# Mutating a minibinder against an SRPBCC domain-containing protein

The target is an SRPBCC domain-containing protein from Candidatus Bathyarchaeota archaeon.

Target sequence, possibly a single domain: MTTMEFKLTLNAPIETVWHTWTDSKDITNWFSPEAYIDPRMGGPYELYFDPSNHDHQSTKGCKITEIKPRTSLGFQWRGPDMFNETMNDPAPITFVHITFEVDSEKTHITVHHGGWGKGEKWEEAKAWHIRAWEGVLAGLEKYLG

Starting binder: MKMSIKEERILDKIVKRIKEKQPDIKFYPYPIHYLQRDGIDLSILTKKERKIFLYLRKKYKKN

A model of the two together, with the target as the first chain:
């Protein structure tokens, strides 16, 4: 599989769900301890998993590659430092794309994470991210109630 | 200070065990978060794992 895919129905209106992915403060309730997001085409989409050092364990330097309010969001991705040789060298290789759809009073999202290379080191990075997405998205579901 | 790749990989394995044994604590994807966390029951780790975890905590936990 060259792209991982996750589908969720979230118990919140689309505006609320959109806000959880695009607001620097809101995203810190479920995804990373700190963030810097400017929700515009080419704006930063930076998640800081180590608040003491923004240059490591982060998506620093990643930018938004697609943004259509309440419809779709795309951004570049950097993995943990342990995957630097595959995912992050010489620049962010993988990317995330999310679609948002109204589902009655709820919101359906589809998360794609693509750009994975081939080989054993890439398979390890992919497996790690599957587990990470499962946990992170379960946390989003819990956050929204 | 920057955690080495070897340290990160060891911590990832330890944190995977923490996540399996304490599924109710708040999930964070990155292992380094777990050095800062309260509420981790260190008795679930082997003696070797606990020694390494506490070493990494002392080295990388900010105050």
């Amino acid at each position: 599989m060259t792209t991982m895919e996750f589908k969720l129905t979230l118990n919140a209106p689309i505006e609320t769900v959109w806000h959880t992915w695009t607001d620097s403060k809101d995203i810190t309730n479920w995804f990373s301890p700190e963030a810097y997001i400017d929700p515009r085409m080419g704006g930063p989409y930076e998640l800081y998993f180590d608040p003491s050092n923004h240059d490591h364990q982060s998506t620093k330097g990643c930018k938004i590659t697609e943004i259509k309010p309440r419809t779709s969001l795309g951004f570049q991705w950097r993995g943990p430092d342990m995957f630097n040789e595959t995912m992050n060298d010489p620049a962010p290789i993988t990317f995330v794309h999310i679609t948002f759809e109204v589902d009655s009073e709820k919101t359906h999202i589809t998360v794609h994470h693509g750009g994975w290379g081939k080989g054993e080191k890439w398979e390890e990075a992919k497996a790690w991210h599957i587990r990470a997405w499962e946990g992170v998205l379960a946390g989003l579901e819990k956050y929204l109630g | 200070m920057k955690m080495s790749i070897k340290e990160e990989r060891i911590l990832d394995k330890i944190v995977k065990r923490i996540k399996e044994k304490q599924p109710d604590i708040k999930f964070y994807p990155y292992p380094i978060h777990y050095l800062q966390r309260d509420g981790i029951d260190l008795s679930i780790l082997t003696k070797k794992e606990r020694k390494i975890f506490l070493y990494l905590r002392k080295k990388y936990k900010k105050n």

Every structure and outcome here is computed rather than measured.

## R9M

Does R9M reduce the binder's predicted hold on the target?

Yes, the hold is reduced, so the starting design remains the incumbent. In helix 1, R9 forms a salt bridge with target E124, lies against target M82 and hydrogen-bonds to its backbone. Methionine's side chain cannot supply either polar link, which may explain why the mutant cannot be placed reliably.

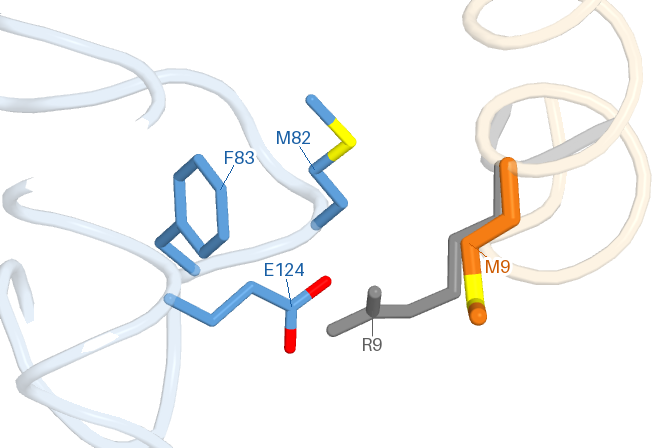
R9M overlaid on the incumbent's pose, with the old side chain gray, the new one orange, and target M82, F83 and E124 blue. The close-ups each come from a single predicted structure, whose polar contacts are dashed; the text counts only contacts that most of the models share.

## K19R

Is K19R predicted to be harmful or helpful?

Helpful, apparently, and this mutant becomes the incumbent. Neither lysine nor arginine keeps a consistent target contact from this helix 1 position, so the contacts do not explain the gain.

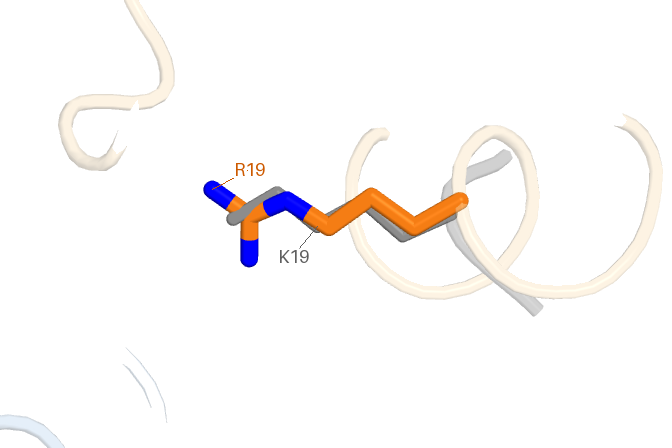
K19R, with no target residue near enough to draw.

## E8F and D12E

Does E8F with D12E help, hurt or leave predicted binding unchanged?

It hurts greatly, leaving no dependable pose. In helix 1, E8 hydrogen-bonds to target Q57 and the M82 backbone, while binder D12 bonds to target W128. Phenylalanine cannot make E8's bonds, and glutamate may overreach at position 12, but their effects cannot be separated.

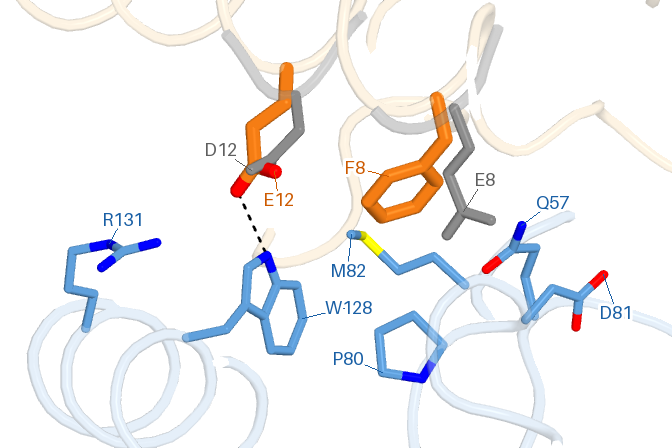
E8F and D12E beside target Q57, D81, M82 and W128.

## Y30K

Suppose Y30K is present. Is a poorer binder expected?

Yes, a far poorer one, with uncertain placement. The binder's loop residue Y30 nestles among target F49, Q57, P80 and W128. Lysine probably fails by putting a flexible, charged chain where a ring fits largely nonpolar surroundings.

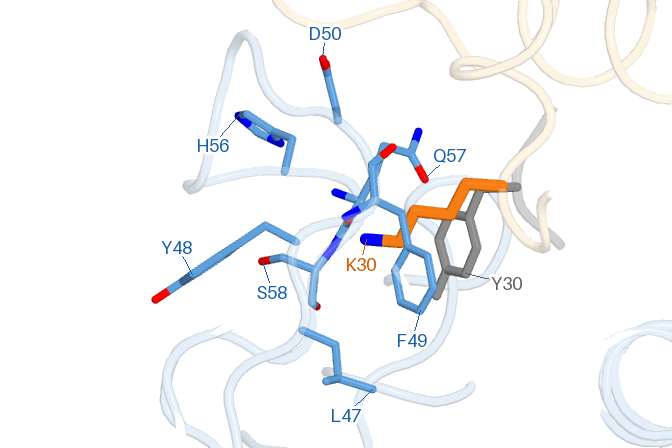
Y30K overlaid on the incumbent's pose near target F49, D50 and Q57.

## F27Y and P29I

Is the F27Y and P29I mutant predicted to improve on the incumbent?

No, it is a large step backward and lacks a reliable pose. In the binder's loop, F27 rests on target A132, G135 and V136, and P29 on target F49 and V136. An added hydroxyl might crowd that surface, or losing proline might loosen the loop.

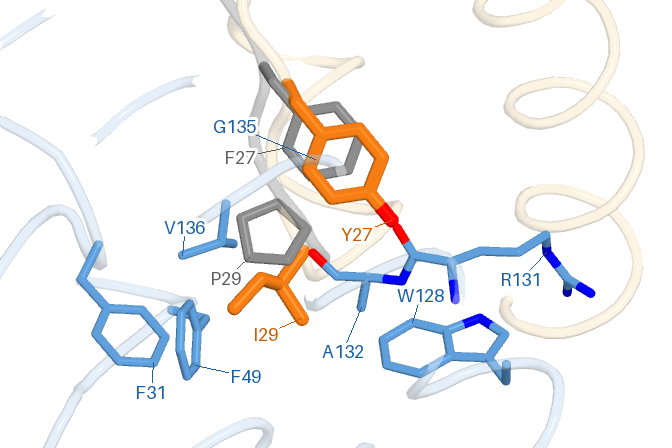
F27Y and P29I near target F49, A132, G135 and V136.

## R9Y

Does R9Y loosen the modelled grip on the target?

Yes, it does. Tyrosine still touches target M82 and hydrogen-bonds to target E124, but the salt bridge and the bond to M82's backbone disappear. A neutral donor seems an incomplete substitute for arginine.

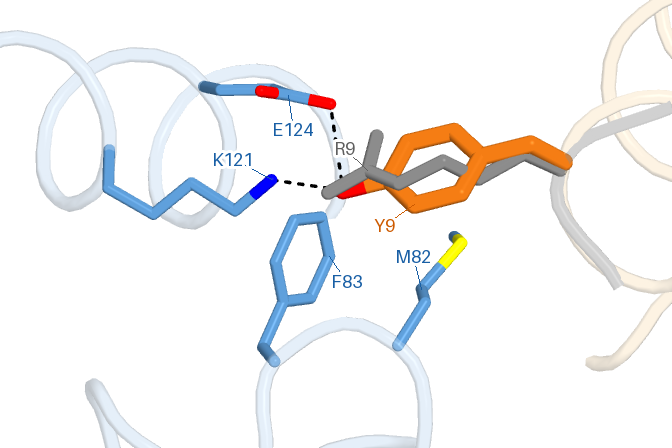
R9Y beside target M82, F83 and E124.

## K2P and Y30H

Are K2P and Y30H together harmful or helpful in the prediction?

Very harmful, apparently, and the pose becomes uncertain. Binder K2, in the N-terminal loop, originally touches target H56. Histidine's smaller, more polar ring may fill Y30's site poorly, though proline could also contribute.

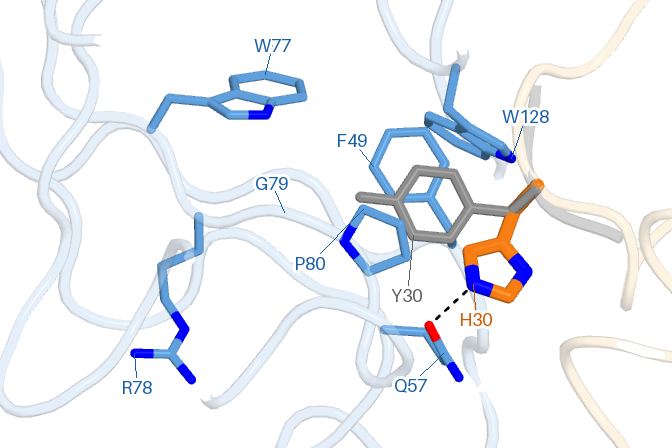
Y30H among target F49, Q57, P80 and W128.

## F27V

How does F27V rate for computed binding: helps, hurts or neutral?

It hurts. Valine appears too short to stay against target A132, G135 and V136. Binder Y28 gains contacts with target T28 and W30, but these evidently do not compensate, and binder R19 now approaches the similarly charged target R131.

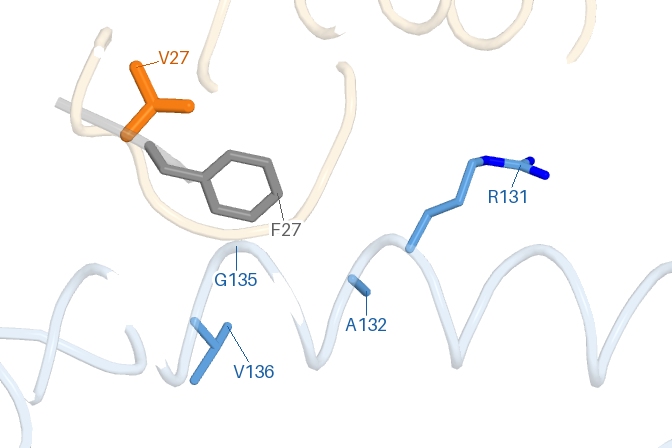
F27V opposite target A132, G135 and V136.

## F27L and Y30F

Suppose the binder carries F27L and Y30F. Does it become poorer in the model?

Yes, much poorer, with no trustworthy placement. Both loop positions stay hydrophobic, yet 27 loses its ring and 30 its hydroxyl. Exact shape against the target helix, or a polar tip near target Q57 and P80, may matter.

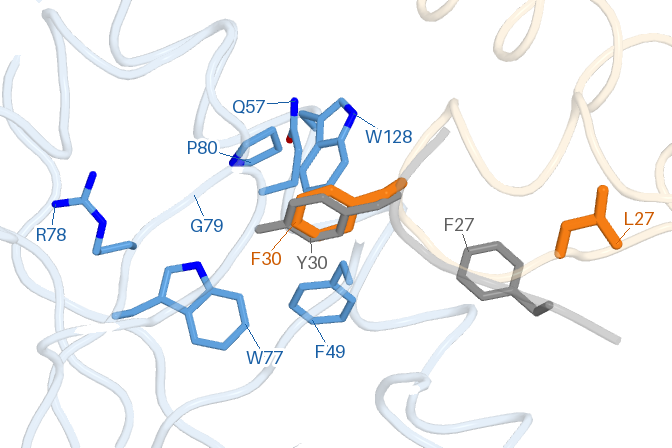
F27L and Y30F, with target F49, Q57, P80 and W128.

## I5G and D12T

Is I5G with D12T an expected improvement on the incumbent?

No, it is a major setback, and the docking is unresolved. Binder I5 originally leans on target D81 and M82. Glycine removes that side chain and may destabilize helix 1, while threonine may miss D12's hydrogen bond to target W128.

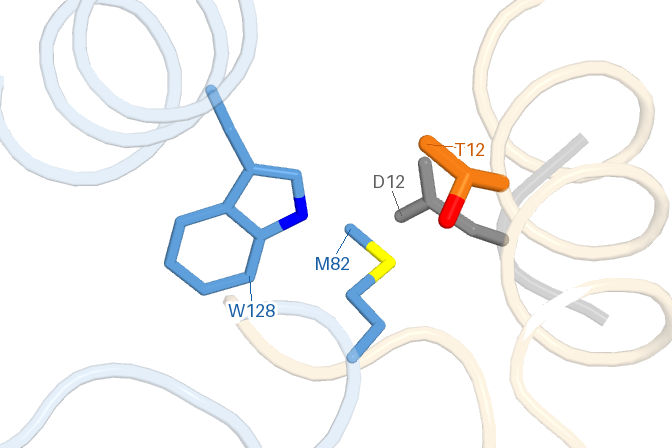
D12T beside target M82 and W128.

## I5M and E8A

Do I5M and E8A weaken the predicted hold?

Yes, sharply. Both new residues touch target M82, but neither reaches target D81, and binder D12 slips off M82. Alanine also forfeits E8's hydrogen bonds, a plausible cause that this pair does not isolate.

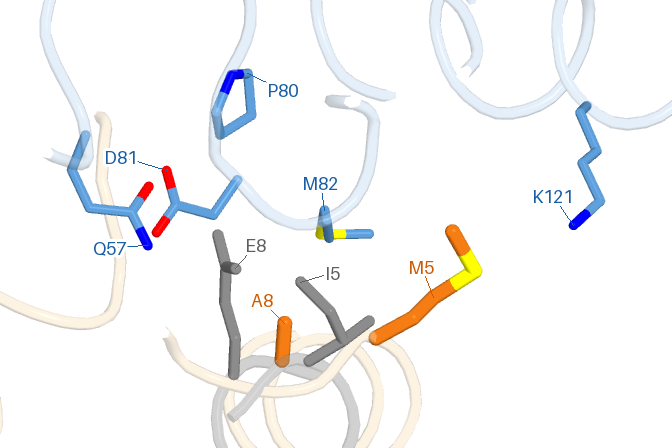
I5M and E8A near target Q57, D81 and M82.

## I5V and R9F

Is combining I5V with R9F harmful or helpful to modelled binding?

Harmful, apparently. Valine keeps target M82 but loses D81, and phenylalanine lies against target M82 and F83. The added nonpolar contact may not repay the loss of R9's salt bridge and hydrogen bond.

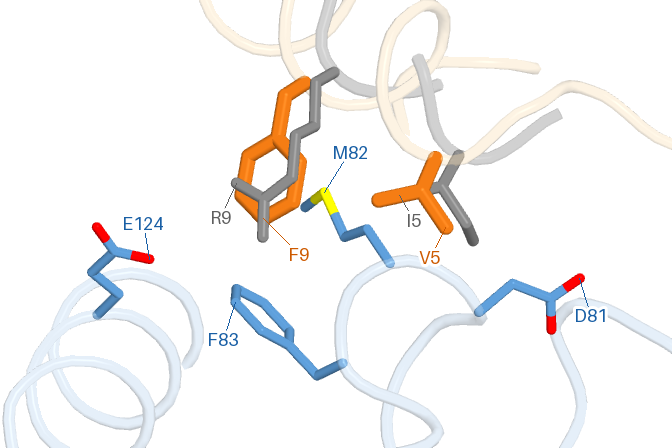
I5V and R9F near target D81, M82, F83 and E124.

## E8K

Is E8K expected to help, hurt or be neutral?

It hurts badly, and no reliable pose emerges. Binder E8 sits near the negative target D81, so reversing its charge looks attractive. However, lysine cannot accept hydrogen bonds, suggesting that E8's links to target Q57 and M82 outweigh any repulsion.

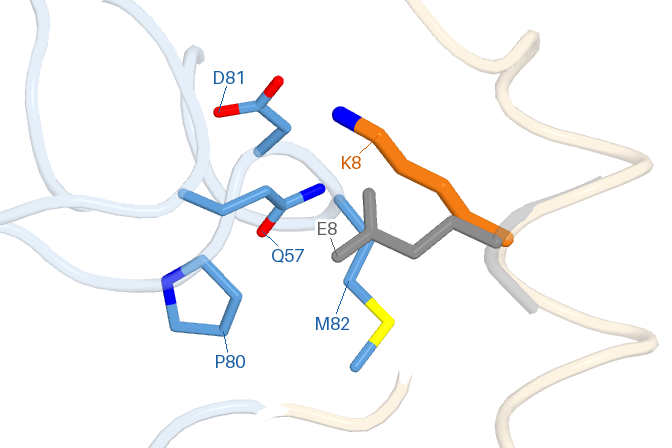
E8K overlaid on the incumbent's pose near target Q57, D81 and M82.

## I5T and H33S

Suppose I5T and H33S are introduced. Is the predicted binder poorer?

No, it is far better and becomes the incumbent. In helix 2, serine keeps histidine's contact with target P33 and adds a hydrogen bond to the target's F49 backbone. Binder T5 retains target M82 but loses D81.

The binder's loop also gains contacts: K26 bonds to the backbone of target T28, Y28 meets target P33, and P29 meets target F31. The smaller serine may let the loop settle closer, though neither mutation is tested alone.

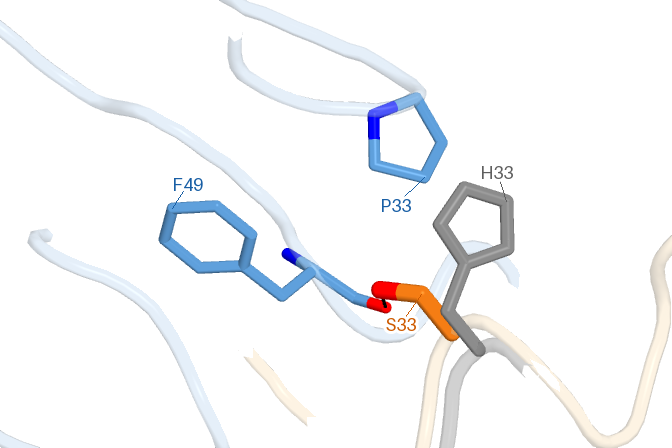
H33S beside target P33 and F49.

## K26L and Y28W

Does the prediction put the K26L and Y28W mutant ahead of the incumbent?

No, it is a step backward. In the loop, leucine trades the bond to target T28 for contact with target W30 and G139, while tryptophan, like tyrosine, touches target S32 and P33. Despite other new contacts, binder T5 loses target M82 and binder E8 loses target Q57 and D81. The altered loop may displace helix 1.

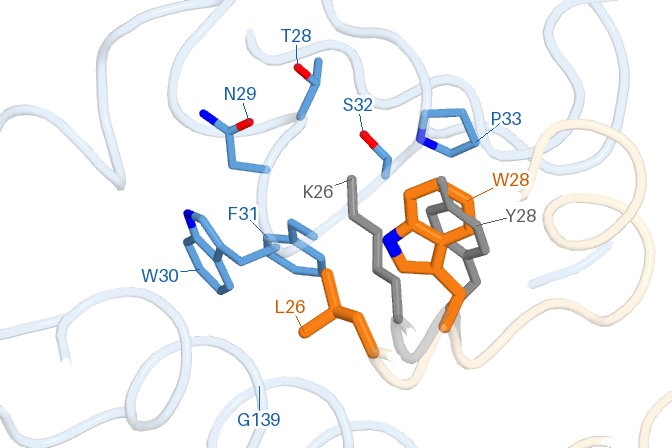
K26L and Y28W near target T28, W30, S32, P33 and G139.

## K2I and K16E

Do K2I and K16E reduce the computed hold on the target?

No, it becomes firmer, and this mutant takes over as incumbent. Isoleucine touches target H56, as lysine does. In helix 1, E16 replaces a positive charge near target R131 with a salt bridge. That is the likelier source of the gain, although K2I may contribute.

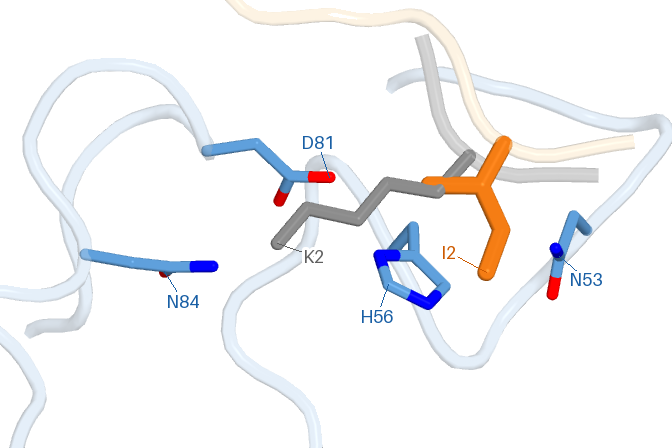
K2I near target N53 and H56.

## F27S

How does F27S rate in the prediction: helps, hurts or neutral?

It hurts severely. Serine only grazes target W30 and G135, and the backbone of binder D24 loses its hydrogen bond to target K142. New contacts from binder Y28 and Y30 apparently cannot replace the ring's coverage of the target helix.

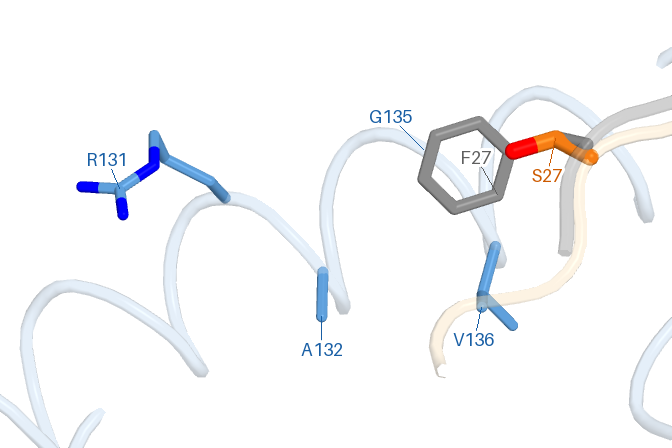
F27S opposite target A132, G135 and V136.

## E8D and Y60E

Suppose E8D and Y60E are both present. Is the binder expected to be poorer?

Yes, far poorer, with its placement in doubt. Aspartate keeps E8's charge but may be too short to bond to target Q57 and M82. Binder Y60, in helix 3, only brushes target S52, though its replacement could still share the blame.

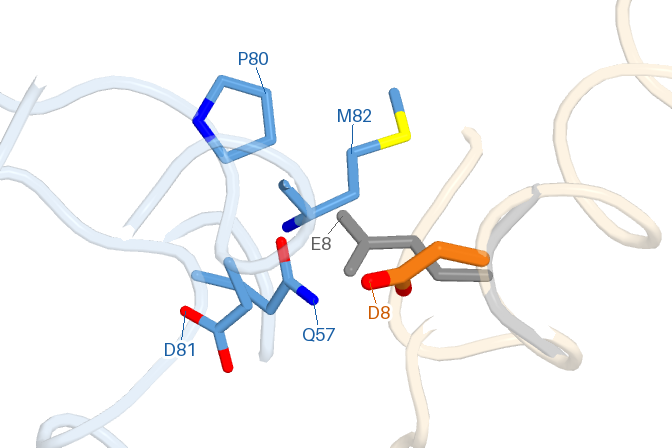
E8D overlaid on the incumbent's pose near target Q57, D81 and M82.

## The resulting design

The best design carries K2I, I5T, K16E, K19R and H33S, and is predicted to bind far better than the start.

Final binder: MIMSTKEERILDKIVERIREKQPDIKFYPYPISYLQRDGIDLSILTKKERKIFLYLRKKYKKN

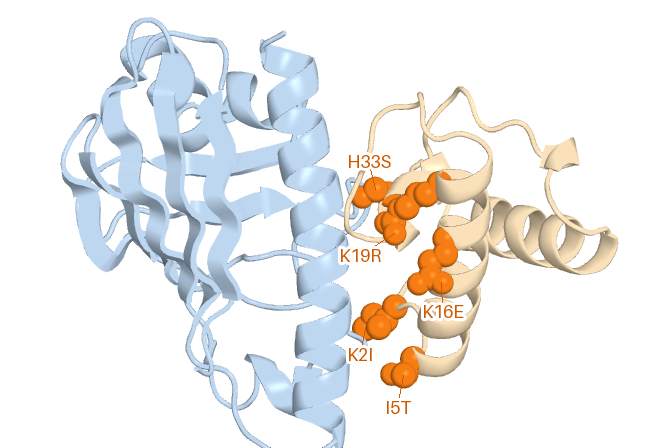
The final complex, with the target pale blue, the binder pale orange and the mutated side chains as orange spheres.

## What this target wants from a binder

The predictions favor an aromatic binder loop: F27 against target A132, G135 and V136, and Y30 among target F49, P80 and W128, where it also bonds to the target's R78 backbone. Binder P29 and K26 support this loop, and a small polar residue appears to suit position 33, though all three are mutated only in pairs.

Along binder helix 1, they favor well-matched polar side chains: E8 for target Q57 and M82, R9 for target E124, D12 for target W128, and E16 for target R131. Isoleucine at 2 and threonine at 5 are accommodated, while arginine at 19 helps for unexplained reasons.

The predictions argue against shrinking F27, putting lysine at 8 or 30, or replacing R9 with a neutral residue. Even conservative changes at 8, 12, 27 and 30 fare poorly in the pairs tried, as do mutants that trade polar links for more hydrophobic contact.